Side-chain requirements of a nanobody against a Sphagnurus paluster esterase domain

An aspartate, set on a helix among nonpolar neighbours, is the most distinctive residue of the site examined here. The target was the SGNH hydrolase-type esterase domain-containing protein of Sphagnurus paluster, and the binder was a nanobody (VHH), numbered sequentially rather than by an antibody scheme. All structures and binding effects below were inferred by computation, not observed.

Target: MDTATFAANLEGLTKIVQNAGCSPILVTSLCRRTFTGSTLTDILAPYSDQTIAIAKKLGLPLLPLLADCRAYVQKLGKGNAQQFNFDYDTTNKDTTHLNALGWKYFGRMVADEVKKNVPALAANIKADDALSAKIAAGTL

Starting nanobody: QVQLVESGGGLVQVGGSLRLSCVVSGSVDSMPLIGWYRQAPGKRREMVADILSSGLSFYAGSVKGRFTISRDNAKKTSYLQMNNVKPEDTGVYYCRLLYGGDYWGQGTQVTVSS

Folding the sequences together gives this model.
């Protein structure tokens, strides 16, 4: 799907949600765990850019998950980041889907983003300072 | 760690031009969103301009048509070209980078003299 089609579809869906009386929150994509050498490879930035542009256009909250995920995964490095792969205990080739450890860590990342970027929901977000500190430090 | 250093601030006469630079250093592999904010005395810090990795740019209404944001990914640098400056453009200009959280520079003073 090209980025123009993605942007049109995302804006259309966002307006459908608004028309239903809801207040949407836009979220950029989770990064993949693909590396070229020691450098995290990124093919999702164009889609993240369009998501950000739509949030700015419509005045809606944004969770910058791609940027936060990339920063964290780059700090971890390939070896540590592979521990989040859905197939870690078998073929260890799925650099997109998450296992339970990945759900825990990236779920915390999203929770922290909501607390920071969506003030109306901040009080509803439970803290886990130890886990948040690991994410900030780029550790497991 | 990530550091942002602004430069290019100073005194400029009304109607004049000034170019600000922000150099990003440290463990940074990309600049997903980099931008400029400003704060006048007694006022809140406000967005001036943002630029995305694709080059897509956004501006506050008060500076549209007068200011231009750009970026040089190889130099990890963002620029703010300020043309036709007005007294209300006076303030401290901060560079902001979104990369695993928000990073801010220490700011550079811009003073527009009448």
């Amino acid at each position: 799907m090209d980025t123009a089609t993605f942007a049109a579809n995302l804006e259309g869906l966002t307006k459908i949600v608004q028309n239903a009386g809801c207040s949407p929150i836009l979220v950029t994509s989770l990064c993949r765990r693909t590396f070229t050498g020691s450098t995290l490879t990124d093919i999702l930035a164009p889609y993240s850019d369009q998501t950000i542009a739509i949030a700015k256009k419509l005045g809606l909250p944004l969770l910058p998950l791609l940027a936060d995920c990339r920063a964290y995964v780059q700090k971890l490095g390939k070896g540590n980041a592979q521990q989040f792969n859905f197939d870690y205990d078998t073929t260890n080739k799925d650099t997109t889907h998450l296992n339970a450890l990945g759900w825990k860590y990236f779920g915390r990342m999203v929770a922290d983003e909501v607390k920071k970027n969506v003030p109306a929901l901040a009080a509803n977000i439970k803290a886990d300072d130890a886990l948040s500190a690991k994410i900030a430090a780029g550790t497991l | 760690q990530v550091q942002l250093v602004e430069s290019g601030g100073g005194l400029v006469q009304v109607g004049g031009s000034l170019r600000l630079s922000c150099v990003v250093s440290g463990s940074v592999d990309s600049m997903p969103l980099i931008g400029w904010y400003r704060q006048a005395p007694g006022k809140r810090r406000e967005m001036v301009a943002d630029i995305l990795s694709s080059g897509l740019s956004f501006y506050a209404g008060s500076v549209k048509g007068r200011f231009t944001i750009s970026r040089d990914n190889a130099k990890k640098t963002s620029y703010l070209q300020m043309n036709n400056v007005k007294p209300e453009d006076t303030g401290v200009y901060y560079c902001r980078l979104l990369y695993g959280g928000d990073y801010w520079g220490q700011g550079t003073q811009v003073t527009v003299s009448s």

In the starting model, that aspartate, target D49, was hydrogen-bonded to binder S53 and S54. Binder D29, D50 and D102 formed salt bridges with target R70, K56 and K116, respectively. Each variant was made from, and compared with, the best design so far, termed the template. Mutations always refer to the binder.

(1) Y99I left the binder a much weaker one by prediction. In CDR3, Y99 had rested against target A71, whereas the variant could not be placed reliably. A short, branched side chain may be a poor substitute for a flat ring over this alanine.

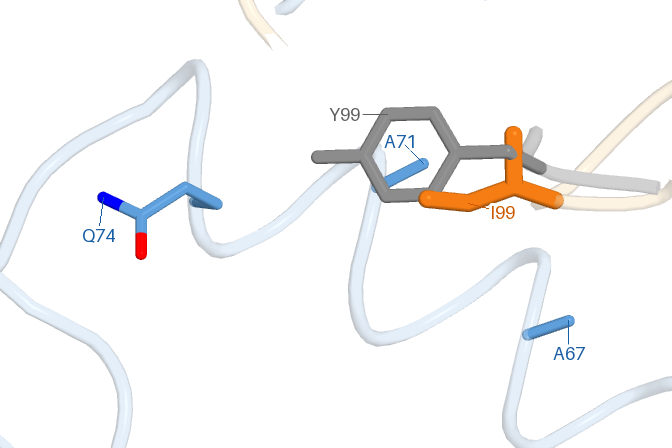
Y99I laid onto the template's pose near target A67, A71 and Q74, with the old side chain in gray, the new one in orange and target residues in blue. Throughout, dashed lines are the polar contacts of just the one model drawn; some don't hold up in repeat predictions, and the text doesn't count them.

(2) The G101V variant was expected to bind far more weakly than the template. The backbone of G101, in CDR3, had hydrogen-bonded to target D68, and no dependable pose emerged with valine. Glycine may allow a close approach or a backbone conformation that larger residues cannot.

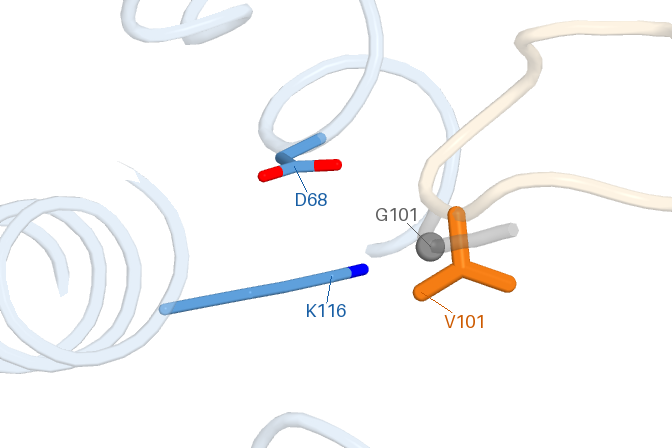
G101V with target D68 and K116.

(3) In the model, G100D appeared to make the binder much worse at binding the target. G100, also in CDR3, had only grazed target A67, D68 and A71, and the variant's placement was uncertain. A carboxylate here could crowd the helix and repel D68.

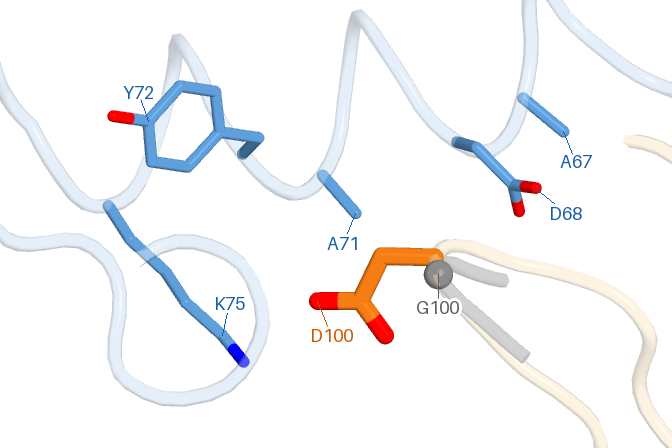
G100D laid onto the template's pose, beside target A67, D68, A71, Y72 and K75.

(4) Modeling suggested that, upon F58I, the binder lost much of its affinity. The CDR2 residue F58 had lain against target A53 and K56, and isoleucine yielded no convincing complex. Hydrophobicity alone seemed insufficient, perhaps because a broad ring better covers an alanine and the aliphatic stem of a lysine.

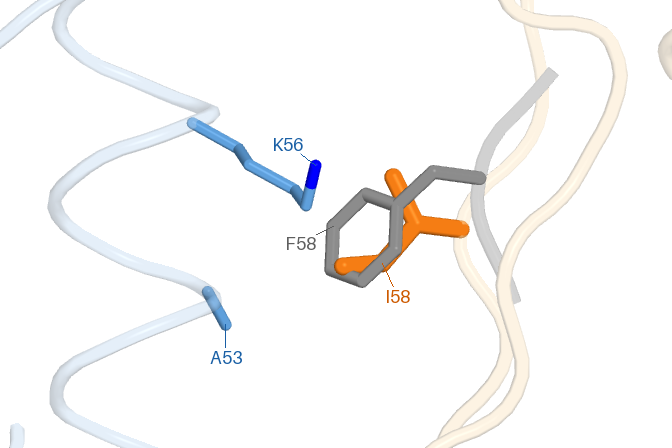
F58I with target A53 and K56.

(5) S53I/G101I gave a far weaker predicted binder. S53, in CDR2, had hydrogen-bonded to target D49, and G101 to target D68; the variant had no trustworthy pose. Isoleucine lacks the serine hydroxyl, but since valine alone at position 101 had a similar effect, S53I could not be judged separately.

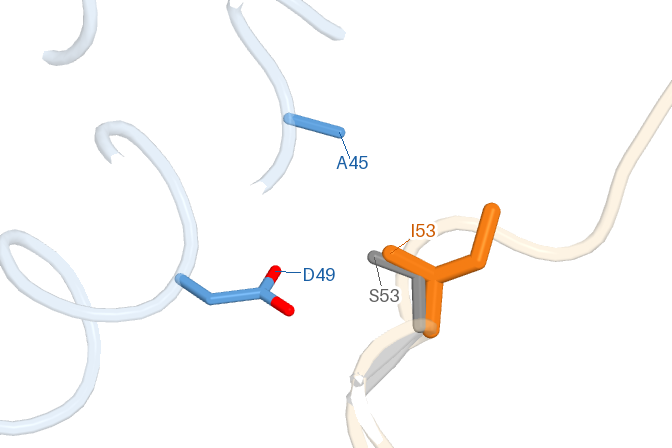
S53I laid onto the template's pose, beside target A45 and D49.

(6) The P32D/G101S variant was predicted to bind much more weakly than the template. P32, in CDR1, had contacted target A67, and neither this contact nor the G101 bond to target D68 could be assessed in the uncertain complex. A charge against alanine, the loss of glycine, or both may have been responsible.

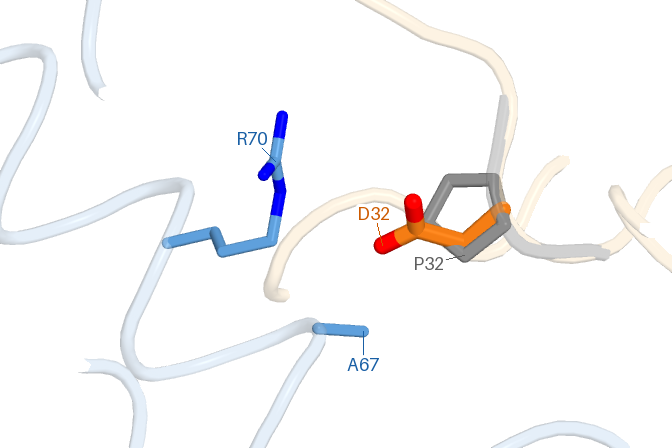
P32D laid onto the template's pose, beside target A67 and R70.

(7) In the model, P32F/S53W appeared to make the binder far better at binding the target. Where proline had met only target A67, F32 reached A45, L66, A67 and R70. W53 replaced the serine's hydrogen bond to target D49 with a backbone one and lay against A45, P46 and D49. The rings plausibly buried nonpolar surface that the smaller residues had left open, although their separate contributions were unresolved. This variant became the template.

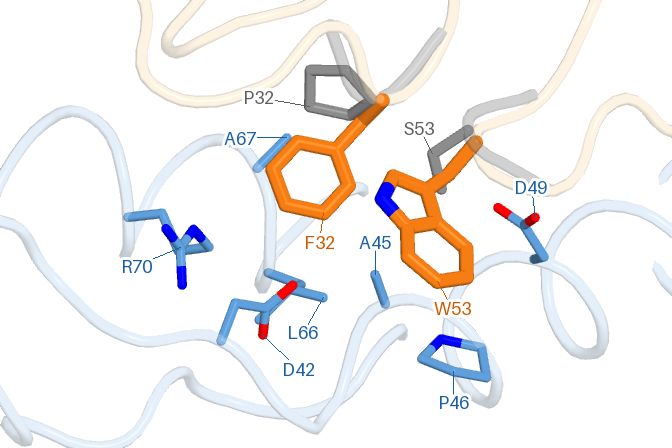
P32F/S53W with target D42, A45, P46, D49, L66, A67 and R70.

(8) Modeling suggested a large loss of affinity upon D50E/Y99L. D50, in CDR2, had leaned on target K56 and formed a salt bridge with it, while Y99 had covered target A71. The variant could not be positioned with confidence. Glutamate keeps the charge but may be too long, and leucine, like isoleucine earlier, removed the ring at position 99; either could account for the loss.

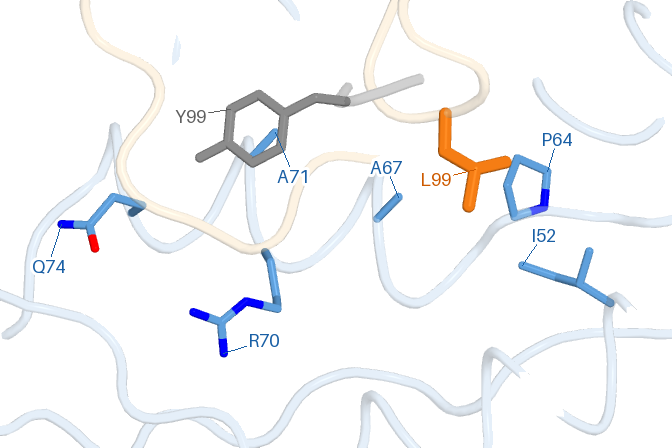
Y99L laid onto the template's pose, with target I52, P64, A67, R70, A71 and Q74.

(9) F32N/W53L left the binder much weaker in the prediction. It removed both rings that had spanned the target surface from A45 and P46 to L66 and R70, and no reliable pose remained. Asparagine is small and polar for this largely nonpolar patch, and leucine offers less surface than tryptophan, but the two effects were confounded.

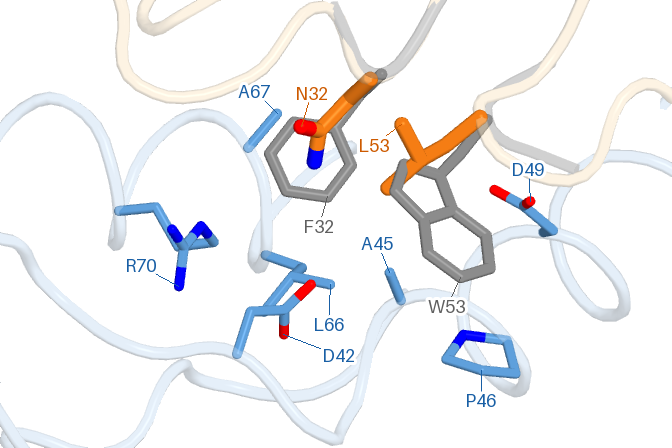
F32N/W53L with target D42, A45, P46, D49, L66, A67 and R70.

(10) The L33S/Y99D variant was expected to bind more weakly than the template. L33, in CDR1, had brushed target I52 and K56, and Y99 had rested on target A71. The nanobody now adopted a different pose, with S33 faintly touching target I16 and D99 target N9. Exchanging two largely hydrophobic side chains for polar ones may have made the original site less favorable.

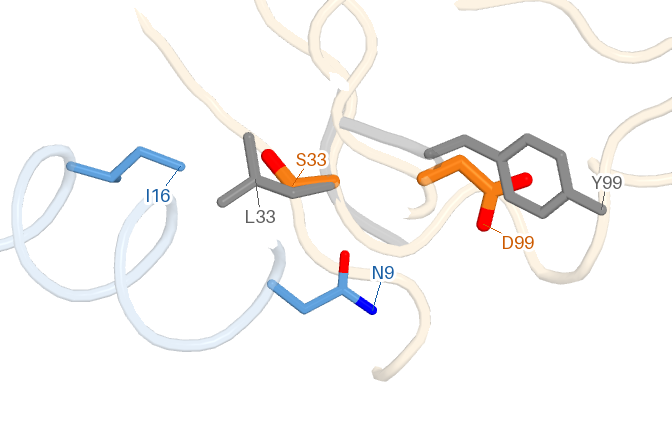
L33S/Y99D, with the template laid onto the new pose, near target N9 and I16.

(11) In the model, W53L alone appeared to leave the binder much worse at binding. L53 only skimmed target A45 and D49, losing the contact with P46 and the backbone hydrogen bond to D49. This isolated the value of tryptophan over leucine: the broad indole probably covers the helix surface and thereby holds the backbone near the aspartate.

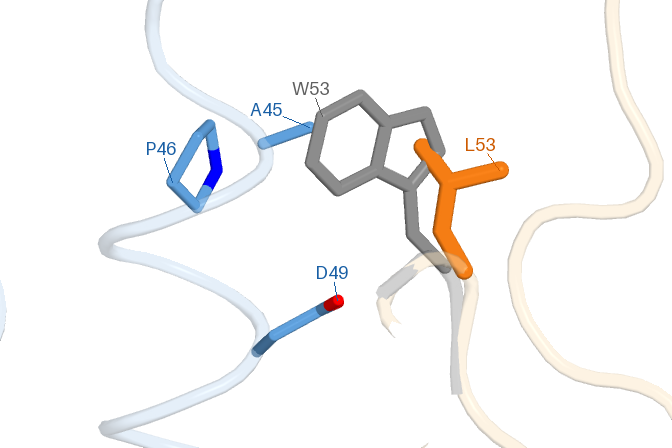
W53L with target A45, P46 and D49.

(12) Modeling suggested that, upon F58D, the binder's affinity fell steeply. Aspartate might in principle have paired with target K56, but the variant had no credible pose. Together with F58I, this implied that the ring's coverage of target A53 and K56 was hard to replace with either a charge or a smaller hydrophobe.

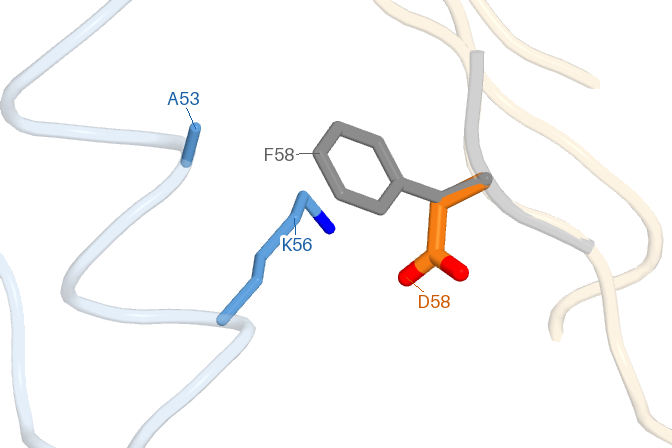
F58D laid onto the template's pose, beside target A53 and K56.

(13) L52F/F58L produced a far weaker binder by prediction. L52, in CDR2, had nestled against target D49 and I52, next to F58 on target A53 and K56. Swapping the two side chains preserved composition but left the binding mode undefined. Loss of the ring at position 58 could have sufficed, so the effect of L52F remained open.

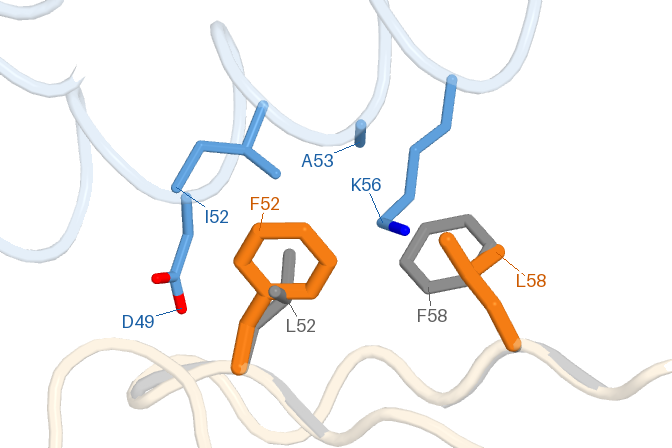
L52F/F58L laid onto the template's pose, with target D49, I52, A53 and K56.

(14) The L98M variant was predicted to bind more strongly than the template. Both leucine and methionine at this CDR3 position lay against P64, in a target loop, so the contacts did not explain the gain. The flexible, unbranched methionine may simply fit the proline better. This variant became the template, retaining F32 and W53.

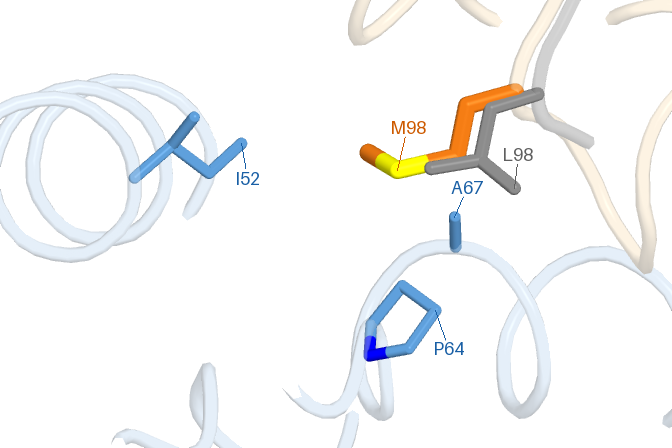
L98M with target I52, P64 and A67.

(15) In the model, F32Y/L33N appeared to make the binder far worse at binding. F32 had covered target A45, L66, A67 and R70, and L33 had lightly touched target I52 and K56; the variant was not placed with any certainty. Both mutations added polar groups that may be costly to bury, and neither was tested alone.

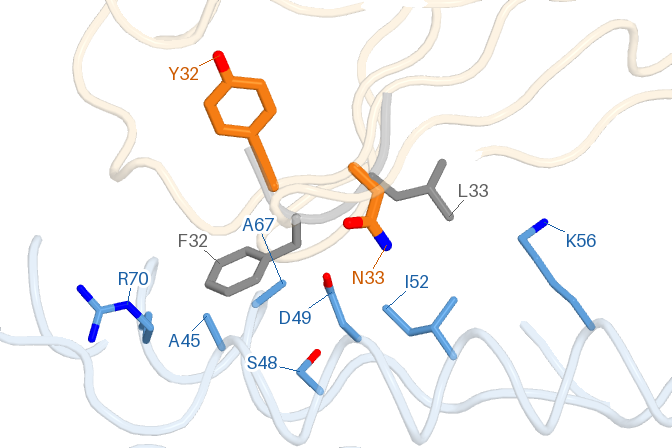
F32Y/L33N laid onto the template's pose, with target A45, S48, D49, I52, K56, A67 and R70.

(16) Modeling suggested that the binder lost much of its affinity upon L52R/G101Q. In this template L52 contacted target D49, I52 and A53, while G101 still bonded to target D68. No reliable complex was obtained. Arginine could in principle pair with D49 but may be too long and polar for the space, and the loss of glycine was again a possible cause on its own.

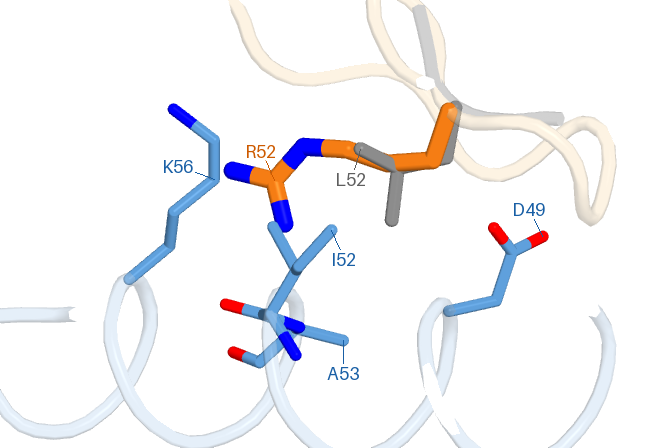
L52R laid onto the template's pose, with target D49, I52, A53 and K56.

(17) L33F left the binder weaker in the prediction. Phenylalanine pressed against target I52 and K56, which leucine had only brushed, and binder F32 gained a contact with target D42. The added contacts did not account for the loss, though the ring may have disturbed neighbouring side chains. More contact did not necessarily mean a better fit.

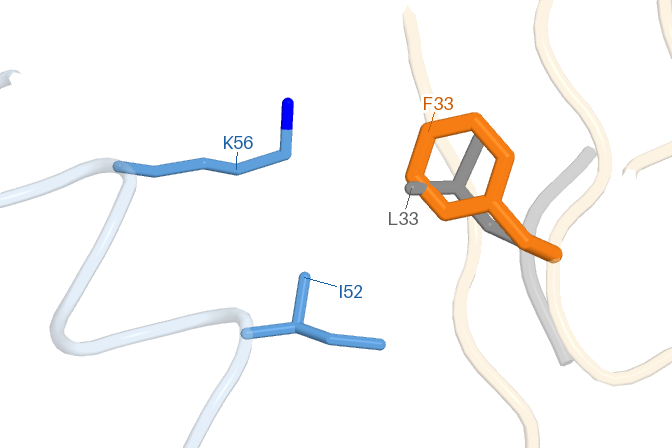
L33F with target I52 and K56.

(18) The L52F/G101P variant was expected to show much weaker binding than the template, and its pose was unresolved. Phenylalanine may have crowded the space that L52 occupied against target D49, I52 and A53. Proline restricts the backbone and lacks the amide hydrogen with which G101 presumably bonded to target D68. The two effects could not be separated.

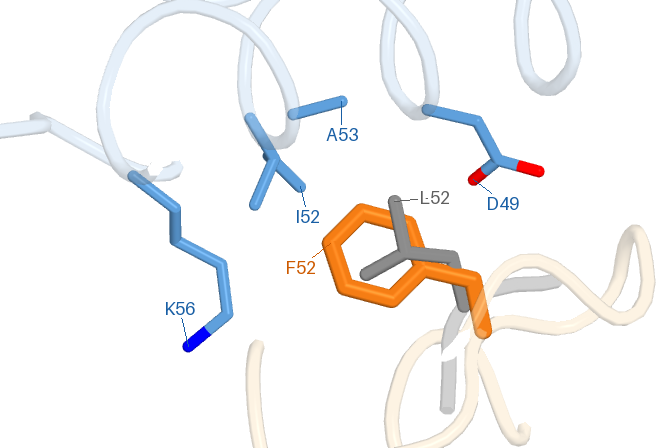
L52F with target D49, I52, A53 and K56.

The best design overall was variant 14, carrying P32F/S53W/L98M. It was predicted to bind far better than the starting nanobody, with moderate confidence in the modelled interface.

Final nanobody: QVQLVESGGGLVQVGGSLRLSCVVSGSVDSMFLIGWYRQAPGKRREMVADILWSGLSFYAGSVKGRFTISRDNAKKTSYLQMNNVKPEDTGVYYCRLMYGGDYWGQGTQVTVSS

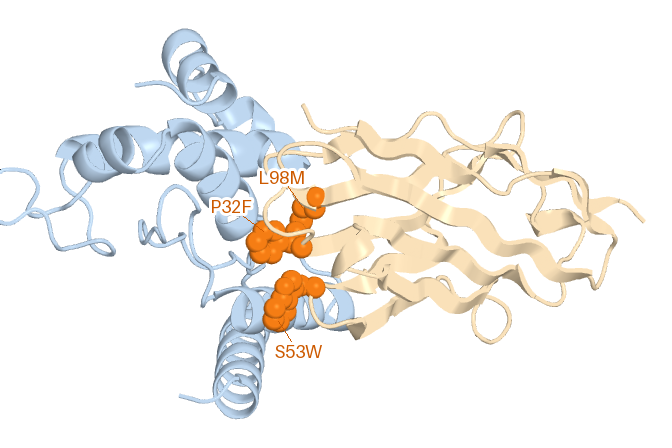
The final complex, with the target in pale blue, the binder in pale orange and the side chains that differ from the start as orange spheres.

Taken together, the predictions favored broad rings over the small nonpolar residues of the target's helices: binder F32 on A45, L66, A67 and the adjoining R70; W53 on A45, P46 and D49; F58 on A53 and K56; and Y99 on A71. Methionine was preferred to leucine at binder position 98, against target P64. The favored design also kept hydrogen bonds from W53 and S54 to target D49 and from G101 to target D68, along with the salt bridges from D29, D50 and D102 to target R70, K56 and K116.

The models argued against replacing the rings at binder positions 53, 58 and 99 with smaller aliphatic residues, against giving up glycine at 100 or 101, and against enlarging L33. They also supported keeping L52 and D50 and avoiding polar groups at 32 and 33, although that evidence came only from combined mutations.